The target, a Nitrosopumilus output domain-containing protein from Nitrososphaerota (possibly a single domain of it): MISDSQENIRKALISFVVERVLLDVGKLALDDVGDRLYKKYRCYFSDCYEHPEYLREILYEIFGDGYNSITAKIQKRLADLQEEKPIAGFLKVLCS

The starting design, an 86-residue minibinder: MNPRVKFALKAFRFLQSQFLDSGSSEASIYFLKKLIKNADNEKAQAEIAEEMRKAGFSRSSIVFLKQLAESMTPEEAEEFLKELDR

This is the structural model for those sequences.
Amino acid sequence: MISDSQENIRKALISFVVERVLLDVGKLALDDVGDRLYKKYRCYFSDCYEHPEYLREILYEIFGDGYNSITAKIQKRLADLQEEKPIAGFLKVLCS
Amino acid sequence: MNPRVKFALKAFRFLQSQFLDSGSSEASIYFLKKLIKNADNEKAQAEIAEEMRKAGFSRSSIVFLKQLAESMTPEEAEEFLKELDR
């Protein structure tokens, strides 16, 4: 099945933002999240767009109650894009 | 304007807003244009990606720009570039 080209842009955009926020925390944090996404779900950062609940669970595993600061940073970077319903939907799940 | 081009422009402007300086923003335009012009040349795409890595672009930035270039038909890319230059 061929993905919608705009879906592919949204996947790449979400991956970019998630990776950028985690890199700002630290390279080790970025690698840890990536490793756990793959080991637990066979997923990459680009799959977080379709599975924000996986990302939320991994962030909670690593950062505990601090995961809210990470998801808040992701939400802040995407704030101007929230009028796009798929982006708003991603954030709703991620930040729940 | 074509809604697909409108979204592509919004996504690209978003990427530009994430850069720390205007040099990286201008480089993103340069590389995107090269990716668009070489959309069906896999060897050129690989060479452009390597240039981006050497210029300091992150892996996710490179993937993002490649996806933008690949997402548009030649007609849509023409419209996109016209709007980008306005």
């Amino acid at each position: 099945m061929i993905s919608d080209s705009q879906e592919n842009i949204r996947k790449a955009l979400i991956s970019f933002v998630v990776e950028r926020v985690l890199l700002d925390v630290g390279k080790l944090a970025l690698d840890d999240v990536g490793d756990r996404l793959y080991k637990k779900y066979r997923c990459y950062f680009s799959d977080c767009y379709e599975h924000p609940e996986y990302l939320r669970e991994i962030l909670y595993e690593i950062f505990g109650d601090g995961y809210n600061s990470i998801t808040a940073k992701i939400q802040k970077r995407l704030a101007d894009l929230q009028e796009e319903k798929p982006i708003a939907g991603f954030l709703k799940v991620l930040c729940s | 304007m074509n809604p697909r081009v409108k979204f592509a422009l919004k996504a690209f402007r978003f990427l530009q807003s994430q850069f720390l300086d205007s040099g990286s923003s201008e480089a993103s335009i340069y590389f995107l244009k090269k990716l668009i012009k070489n959309a069906d040349n896999e060897k050129a795409q690989a060479e452009i990606a390597e240039e981006m890595r050497k210029a300091g672009f992150s892996r996710s930035s490179i993937v993002f720009l490649k996806q933008l270039a690949e997402s548009m038909t030649p007609e849509e890319a023409e419209e996109f570039l016209k709007e980008l230059d306005r």

The site was largely helical. Target Ile9, Ala12, Leu13, Phe16 and Leu81 formed a hydrophobic surface, bordered by charged residues such as Glu19, Arg20, Arg77 and Glu84. The binder covered it with Phe7, Phe14 and Leu15 from helix 1 and Phe64 and Leu68 from helix 4. All structures here were computed, and every binding outcome is a prediction drawn from them, not a measurement.

## Step 1: P3W/Q18W/S58V

The mutations P3W/Q18W/S58V were predicted to impair binding. On binder helix 1, Gln18 had rested against target Phe16 and hydrogen-bonded to Arg20 and Arg77, while binder Pro3 and Ser58 only grazed the target. The variant could not be placed reliably, so its contacts offered no explanation. The starting design remained the current lead.

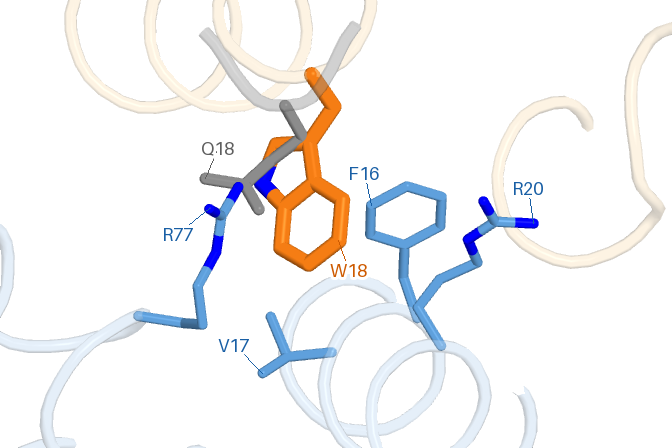
Q18W beside target Phe16, Val17, Arg20 and Arg77, with the old side chain in gray, the new one in orange and target residues in blue. Each close-up shows one of several predicted models, with close polar atoms joined by dashes; some don't hold up in repeat predictions, and the text doesn't count them.

## Step 2: F64L

F64L was predicted to improve binding and became the current lead. On binder helix 4, Phe64 had contacted target Ala12, Leu13 and Phe16, and leucine kept Ala12 and Leu13. Elsewhere, binder Phe14 reached target Phe16 and binder Gln67 reached target Ile9, although binder Lys10 lost its salt bridge to target Glu84. A smaller hydrophobic side chain may have let the helices settle more comfortably.

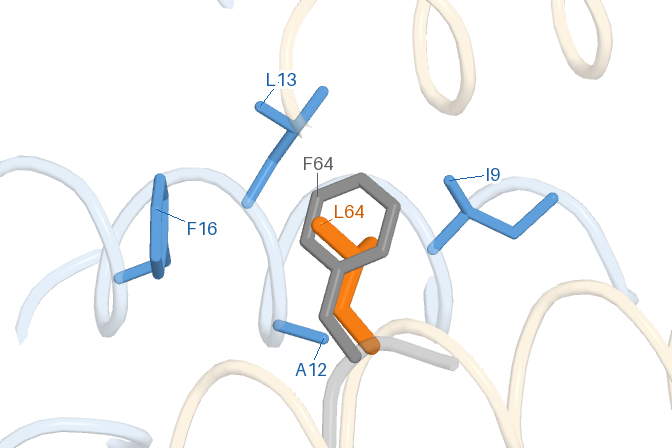
F64L with target Ile9, Ala12, Leu13 and Phe16.

## Step 3: R4N/Q18A/L68I

With R4N/Q18A/L68I, predicted binding was unchanged, and the mutations were not kept. Binder Asn4 preserved the hydrogen bond to target Ser5, and binder Ile68 met target Ile9 as leucine had. Binder Ala18 still touched target Phe16 but could not hydrogen-bond to Arg77, which suggested that this bond was dispensable.

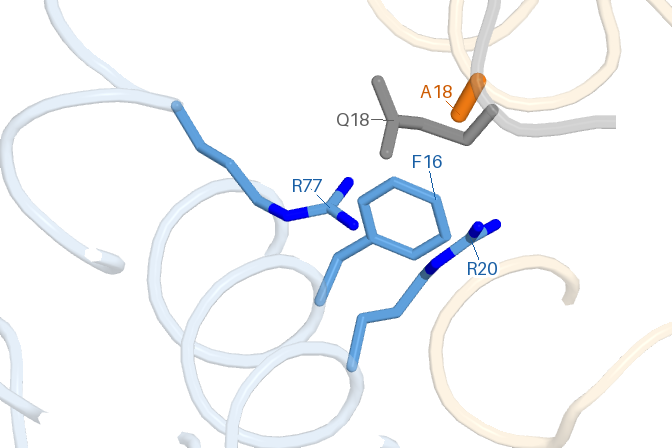
Q18A near target Phe16, Arg20 and Arg77.

## Step 4: F14I

The F14I variant was expected to be a much stronger binder and took over as the current lead. On binder helix 1, Phe14 had spread across target Leu13, Phe16, Val17 and Arg77, whereas isoleucine sat against Leu13 and Leu81. Binder Phe7 also reached target Leu81, binder Lys10 hydrogen-bonded to the backbone of target Asp80, and binder Leu64 gained target Phe16. The compact, branched side chain probably fitted between the target's leucines better than a ring, allowing its neighbors to close in.

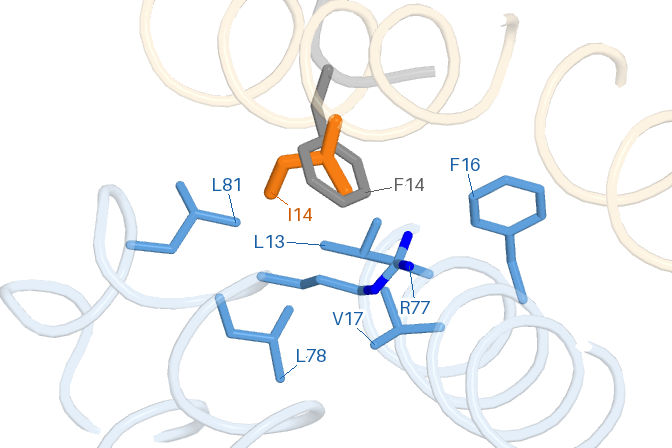
F14I among target Leu13, Phe16, Val17, Arg77, Leu78 and Leu81.

## Step 5: R86K

R86K was predicted to be harmless but brought no gain, so it was left out. The mutation conserved the positive charge at the binder's C-terminus, where neither side chain made lasting contact with the target.

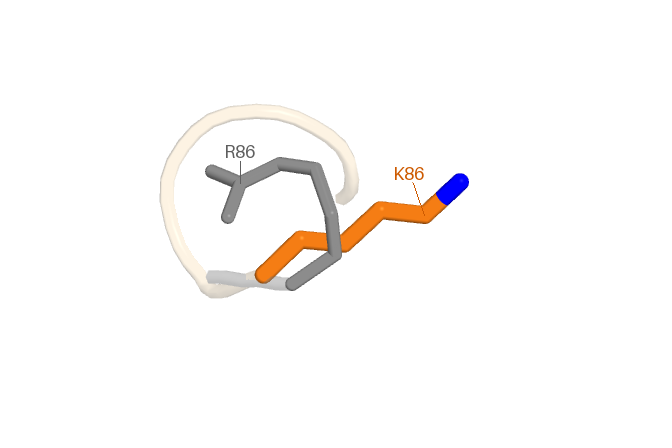
R86K, with no target residue near enough to be drawn.

## Step 6: R4H/Q18K/Q67M

Predicted binding was reduced by R4H/Q18K/Q67M, and the current lead stood. Binder His4 hydrogen-bonded to target Gln6 but no longer to Ser5, and binder Met67 kept target Asn8 and Ile9 but lost Ala12. Binder Lys18 gave up the glutamine's contacts with target Phe16, Arg20 and Arg77. A positive charge near those arginines may have been unfavorable, though its effect was not isolated.

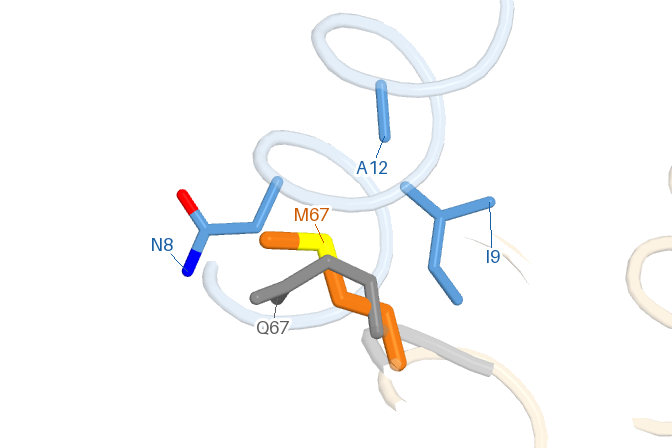
Q67M beside target Asn8, Ile9 and Ala12.

## Step 7: A11V/R59L/Q67N

By the model, A11V/R59L/Q67N was about as likely to bind as the current lead, which stayed. On binder helix 1, Val11 added target Ile9 to the alanine's contact with Leu13. Binder Asn67 lost target Ala12 but hydrogen-bonded to the backbone of Asn8. Replacing binder Arg59 removed the salt bridge to target Glu19, so that pairing either mattered little or was compensated.

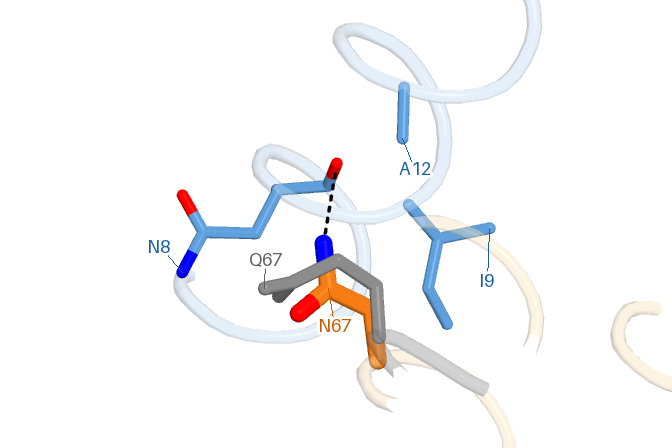
Q67N beside target Asn8, Ile9 and Ala12.

## Step 8: K10Q/R59K/S71D

K10Q/R59K/S71D left predicted binding unchanged and was not carried forward. Binder Gln10 stayed against target Leu81 without the lysine's hydrogen bond to Asp80, and binder Asp71 lay against target Ser5 and Ile9 as serine had. Binder Lys59, although still positive, did not maintain the salt bridge to target Glu19, again at no evident net cost.

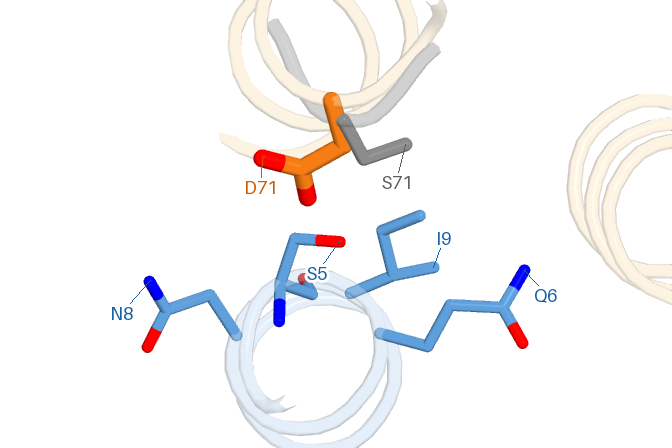
S71D with target Ser5, Gln6, Asn8 and Ile9.

## Step 9: I14H/R59P/Q67L

The combination I14H/R59P/Q67L was predicted to be very harmful and was discarded. Binder His14 kept target Leu13 and Leu81, added Leu78, and hydrogen-bonded to Asp80 and the Arg77 backbone. However, binder Pro59 lost target Glu19, binder Leu67 lost target Ala12, and binder Phe7 left target Leu81. Burying a polar ring among leucines may have cost more than the hydrogen bonds repaid, and proline may have disturbed helix 4. The step could not separate these effects.

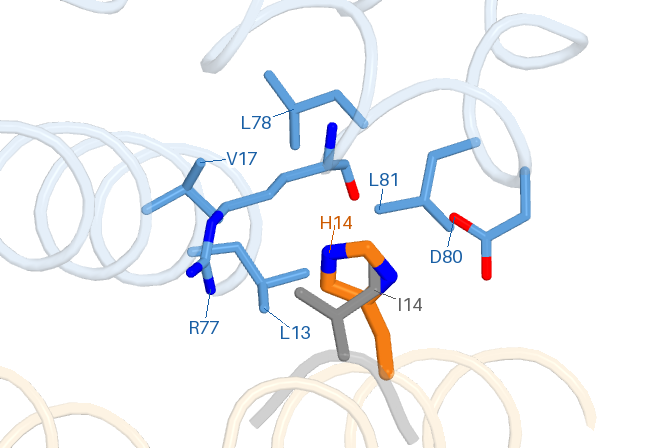
I14H among target Leu13, Arg77, Leu78, Asp80 and Leu81.

## Step 10: Q18A/Q45L/S71A

Predicted binding improved with Q18A/Q45L/S71A, and all three mutations entered the current lead. Binder Ala18 retained target Phe16 and Arg20 without the hydrogen bond to Arg77, while binder Ala71 retained target Ile9 but not Ser5. Position 45, on binder helix 3, had no persistent target contact before or after. The contacts did not explain the gain. Alanine's preference for helices may have helped, but no single mutation could be credited.

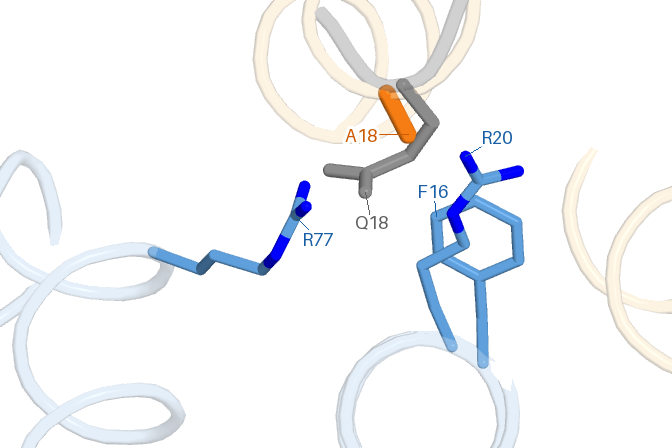
Q18A with target Phe16, Arg20 and Arg77.

## Step 11: R4D/I29V/E70V

R4D/I29V/E70V made the design more likely to bind, by the model, and gave the new current lead. Early in binder helix 1, Arg4 had hydrogen-bonded to target Ser5. Aspartate instead lay against target Met1 and hydrogen-bonded to its backbone and to Gln6. Binder Glu76 also bonded to the Met1 backbone, and binder Ala71 made a backbone hydrogen bond with target Ile2.

A short acidic side chain plausibly suited the target's N-terminus, with its exposed hydrogen-bond donors. Binder Val29 stayed off the interface and Val70 only brushed target Ile2, but neither could be excluded as a contributor.

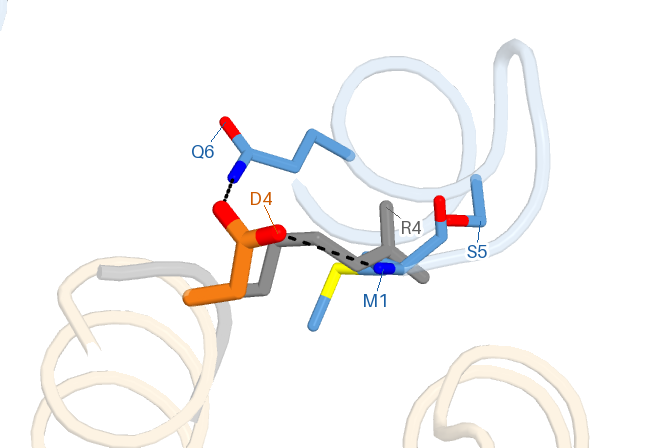
R4D near target Met1, Ser5 and Gln6.

## Step 12: S17Y

S17Y was predicted to be neutral and was not retained. On binder helix 1, Ser17 had only skimmed target Arg77, and tyrosine found no stable partner. Neighboring binder Ala18 and Phe19 gained contacts with target Arg20, without apparent benefit.

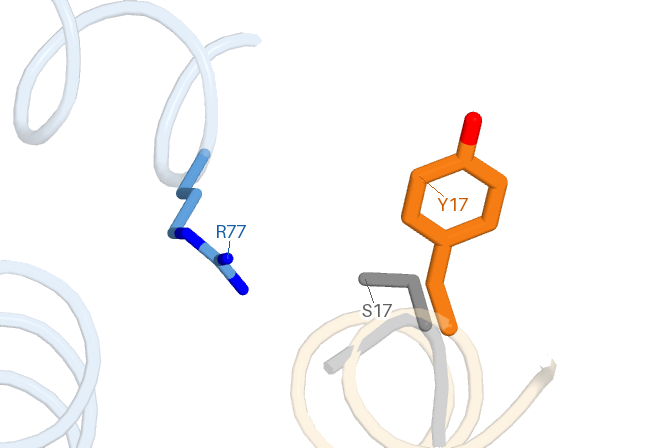
S17Y near target Arg77.

## Step 13: A11F

A11F was predicted to impair binding severely, so the current lead was kept. On binder helix 1, Ala11 had sat just within reach of target Ile9, Leu13 and Leu81. With phenylalanine, no dependable arrangement of the complex emerged. Since valine had been tolerated in step 7, the likely reading was that this space could take a small side chain but not an aromatic ring.

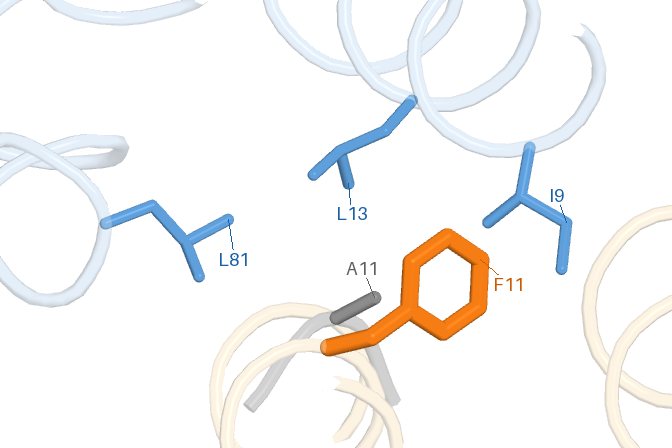
A11F with target Ile9, Leu13 and Leu81.

## Step 14: D4L/A8D/E76M

The D4L/A8D/E76M variant was expected to be a much weaker binder and was dropped. Binder Asp4 and Glu76, the latter on helix 5, had hydrogen-bonded to the backbone of target Met1, which their nonpolar replacements could not do. The binder adopted a different pose, with its Leu4 disengaged and its Met76 against target Phe16. Binder Asp8, replacing an alanine at the edge of target Met1, hydrogen-bonded to target Phe45 and Ser46 but lay near the like charge of Glu19. Either the lost hold on the N-terminus or the new charge could have driven the shift.

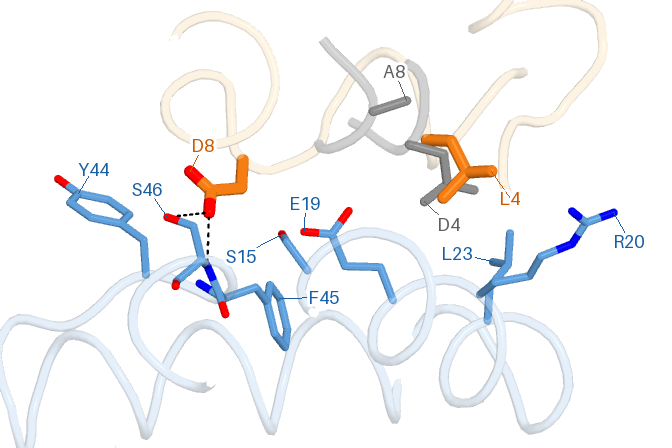
A8D and D4L, with the old binder laid onto the new pose, near target Glu19, Tyr44, Phe45 and Ser46.

## Step 15: I14Y

I14Y sharply reduced predicted binding and was rejected. Binder Ile14 had nestled among target Leu13, Leu78 and Leu81. Tyrosine lay instead against target Phe16, Val17 and Arg77, much as the original phenylalanine had, and hydrogen-bonded to Arg77. That bond apparently could not make up for leaving the leucine cluster.

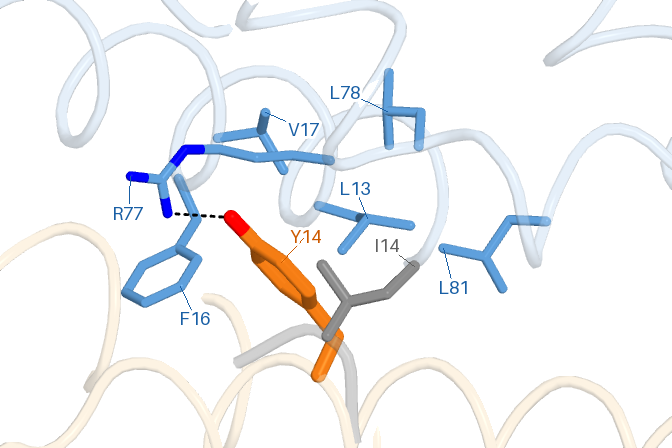
I14Y among target Leu13, Phe16, Val17, Arg77, Leu78 and Leu81.

## Step 16: F7D

F7D was predicted to be harmful, and the current lead kept its phenylalanine. From binder helix 1, that ring had spanned target Met1, Gln6, Ile9, Arg10 and Leu81. Aspartate retained only Leu81 and brought a negative charge close to target Glu84. Binder Asp4 and Ala71 also lost their hydrogen bonds to the target's N-terminal backbone. Lost packing and charge repulsion probably both contributed.

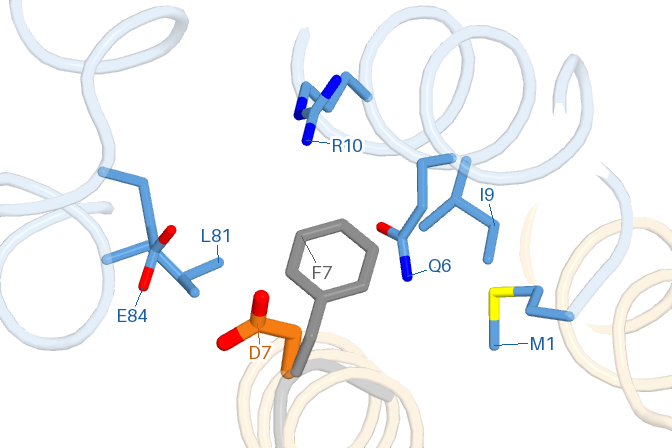
F7D with target Met1, Gln6, Ile9, Arg10, Leu81 and Glu84.

## Step 17: V63I

Predicted binding was unchanged by V63I, which was not adopted. On binder helix 4, valine and isoleucine alike made only glancing contact with target Ala12, so the extra carbon seemed to have little to bury against.

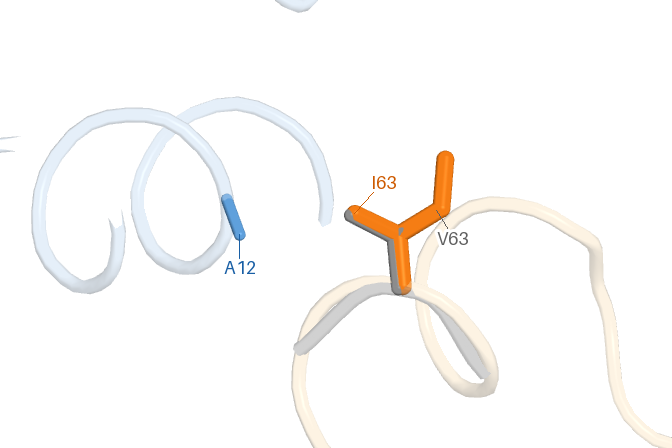
V63I near target Ala12.

## Step 18: L15M/S61T/A71S

L15M/S61T/A71S was expected to bind about as well as the current lead and did not replace it. Binder Met15 and Thr61 met target Phe16 as their predecessors had. Binder Ser71 kept the alanine's contacts with target Met1, Ile2 and Ile9 and added Ser5. These conservative changes largely preserved the interface.

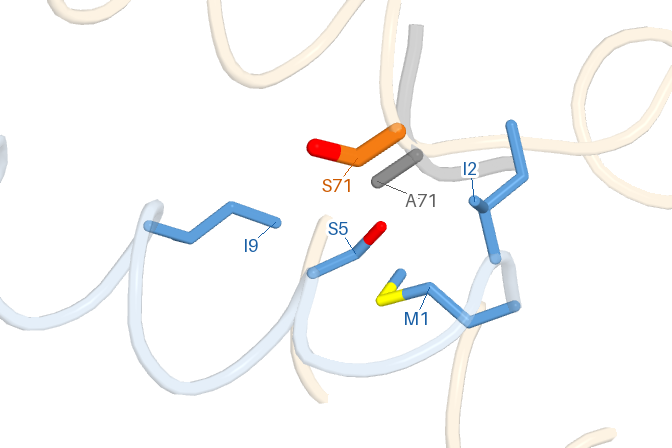
A71S with target Met1, Ile2, Ser5 and Ile9.

## Step 19: S17A

S17A was predicted to be neither helpful nor harmful and was not kept. The faint contact of binder Ser17 with target Arg77 disappeared, while binder Ala18 gained a backbone hydrogen bond to target Arg20. As with tyrosine, the side chain at this peripheral position appeared to matter little.

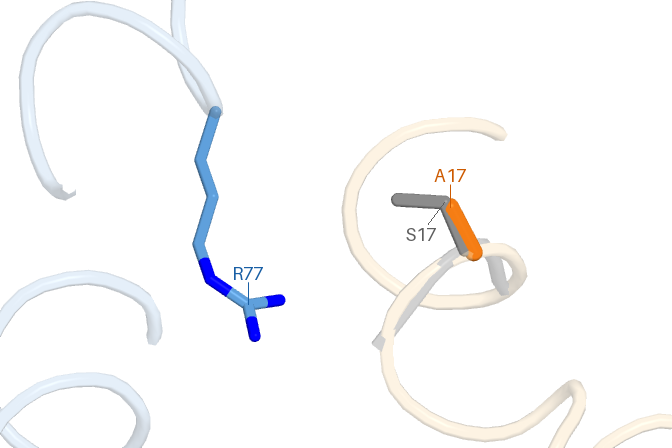
S17A near target Arg77.

## The final design and what the target favored

The best design overall: MNPDVKFALKAFRILQSAFLDSGSSEASVYFLKKLIKNADNEKALAEIAEEMRKAGFSRSSIVLLKQLAVAMTPEEAEEFLKELDR

It carried R4D/F14I/Q18A/I29V/Q45L/F64L/E70V/S71A, had a confidently modeled interface, and was expected to be a much stronger binder than the starting design.

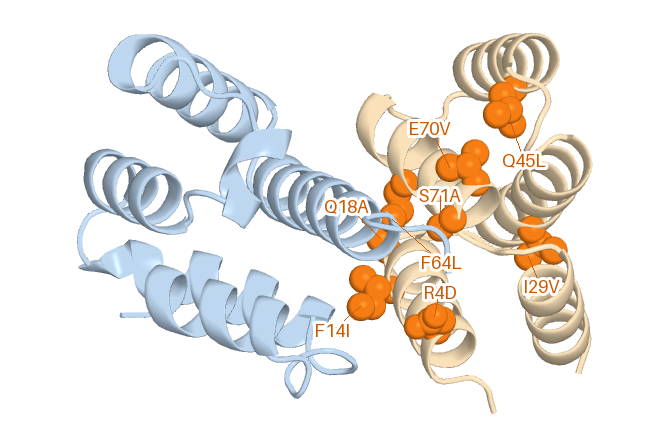
The whole final complex, with the target in pale blue, the binder in pale orange and the side chains that differ from the start as orange spheres.

The predictions favored a hydrophobic center of closely matched size, carried by binder helices 1 and 4. Position 14 did best with isoleucine against target Leu13, Leu78 and Leu81, and far worse with phenylalanine or tyrosine, or with histidine in a combined step. Binder position 64 favored leucine over phenylalanine against target Ala12, Leu13 and Phe16, and binder position 11 accepted alanine or valine but not phenylalanine. A ring did suit binder position 7, where it covered a broad patch from target Met1 to Leu81. Aliphatic side chains at binder position 68 served for target Ile9, as did leucine or methionine at binder position 15 for target Phe16.

Around that center, the favored design held the target's N-terminus through binder Asp4, Glu76 and the backbone of Ala71, and placed a small binder Ala18 beside target Phe16 and Arg20, although these positions were varied only in combinations. Binder positions 17, 63 and 86 tolerated the changes tried, and the salt bridge to target Glu19 appeared optional. The predictions argued against crowding the center with rings, placing an acid at binder position 7 near target Glu84, and trading well-fitted hydrophobic packing for extra hydrogen bonds.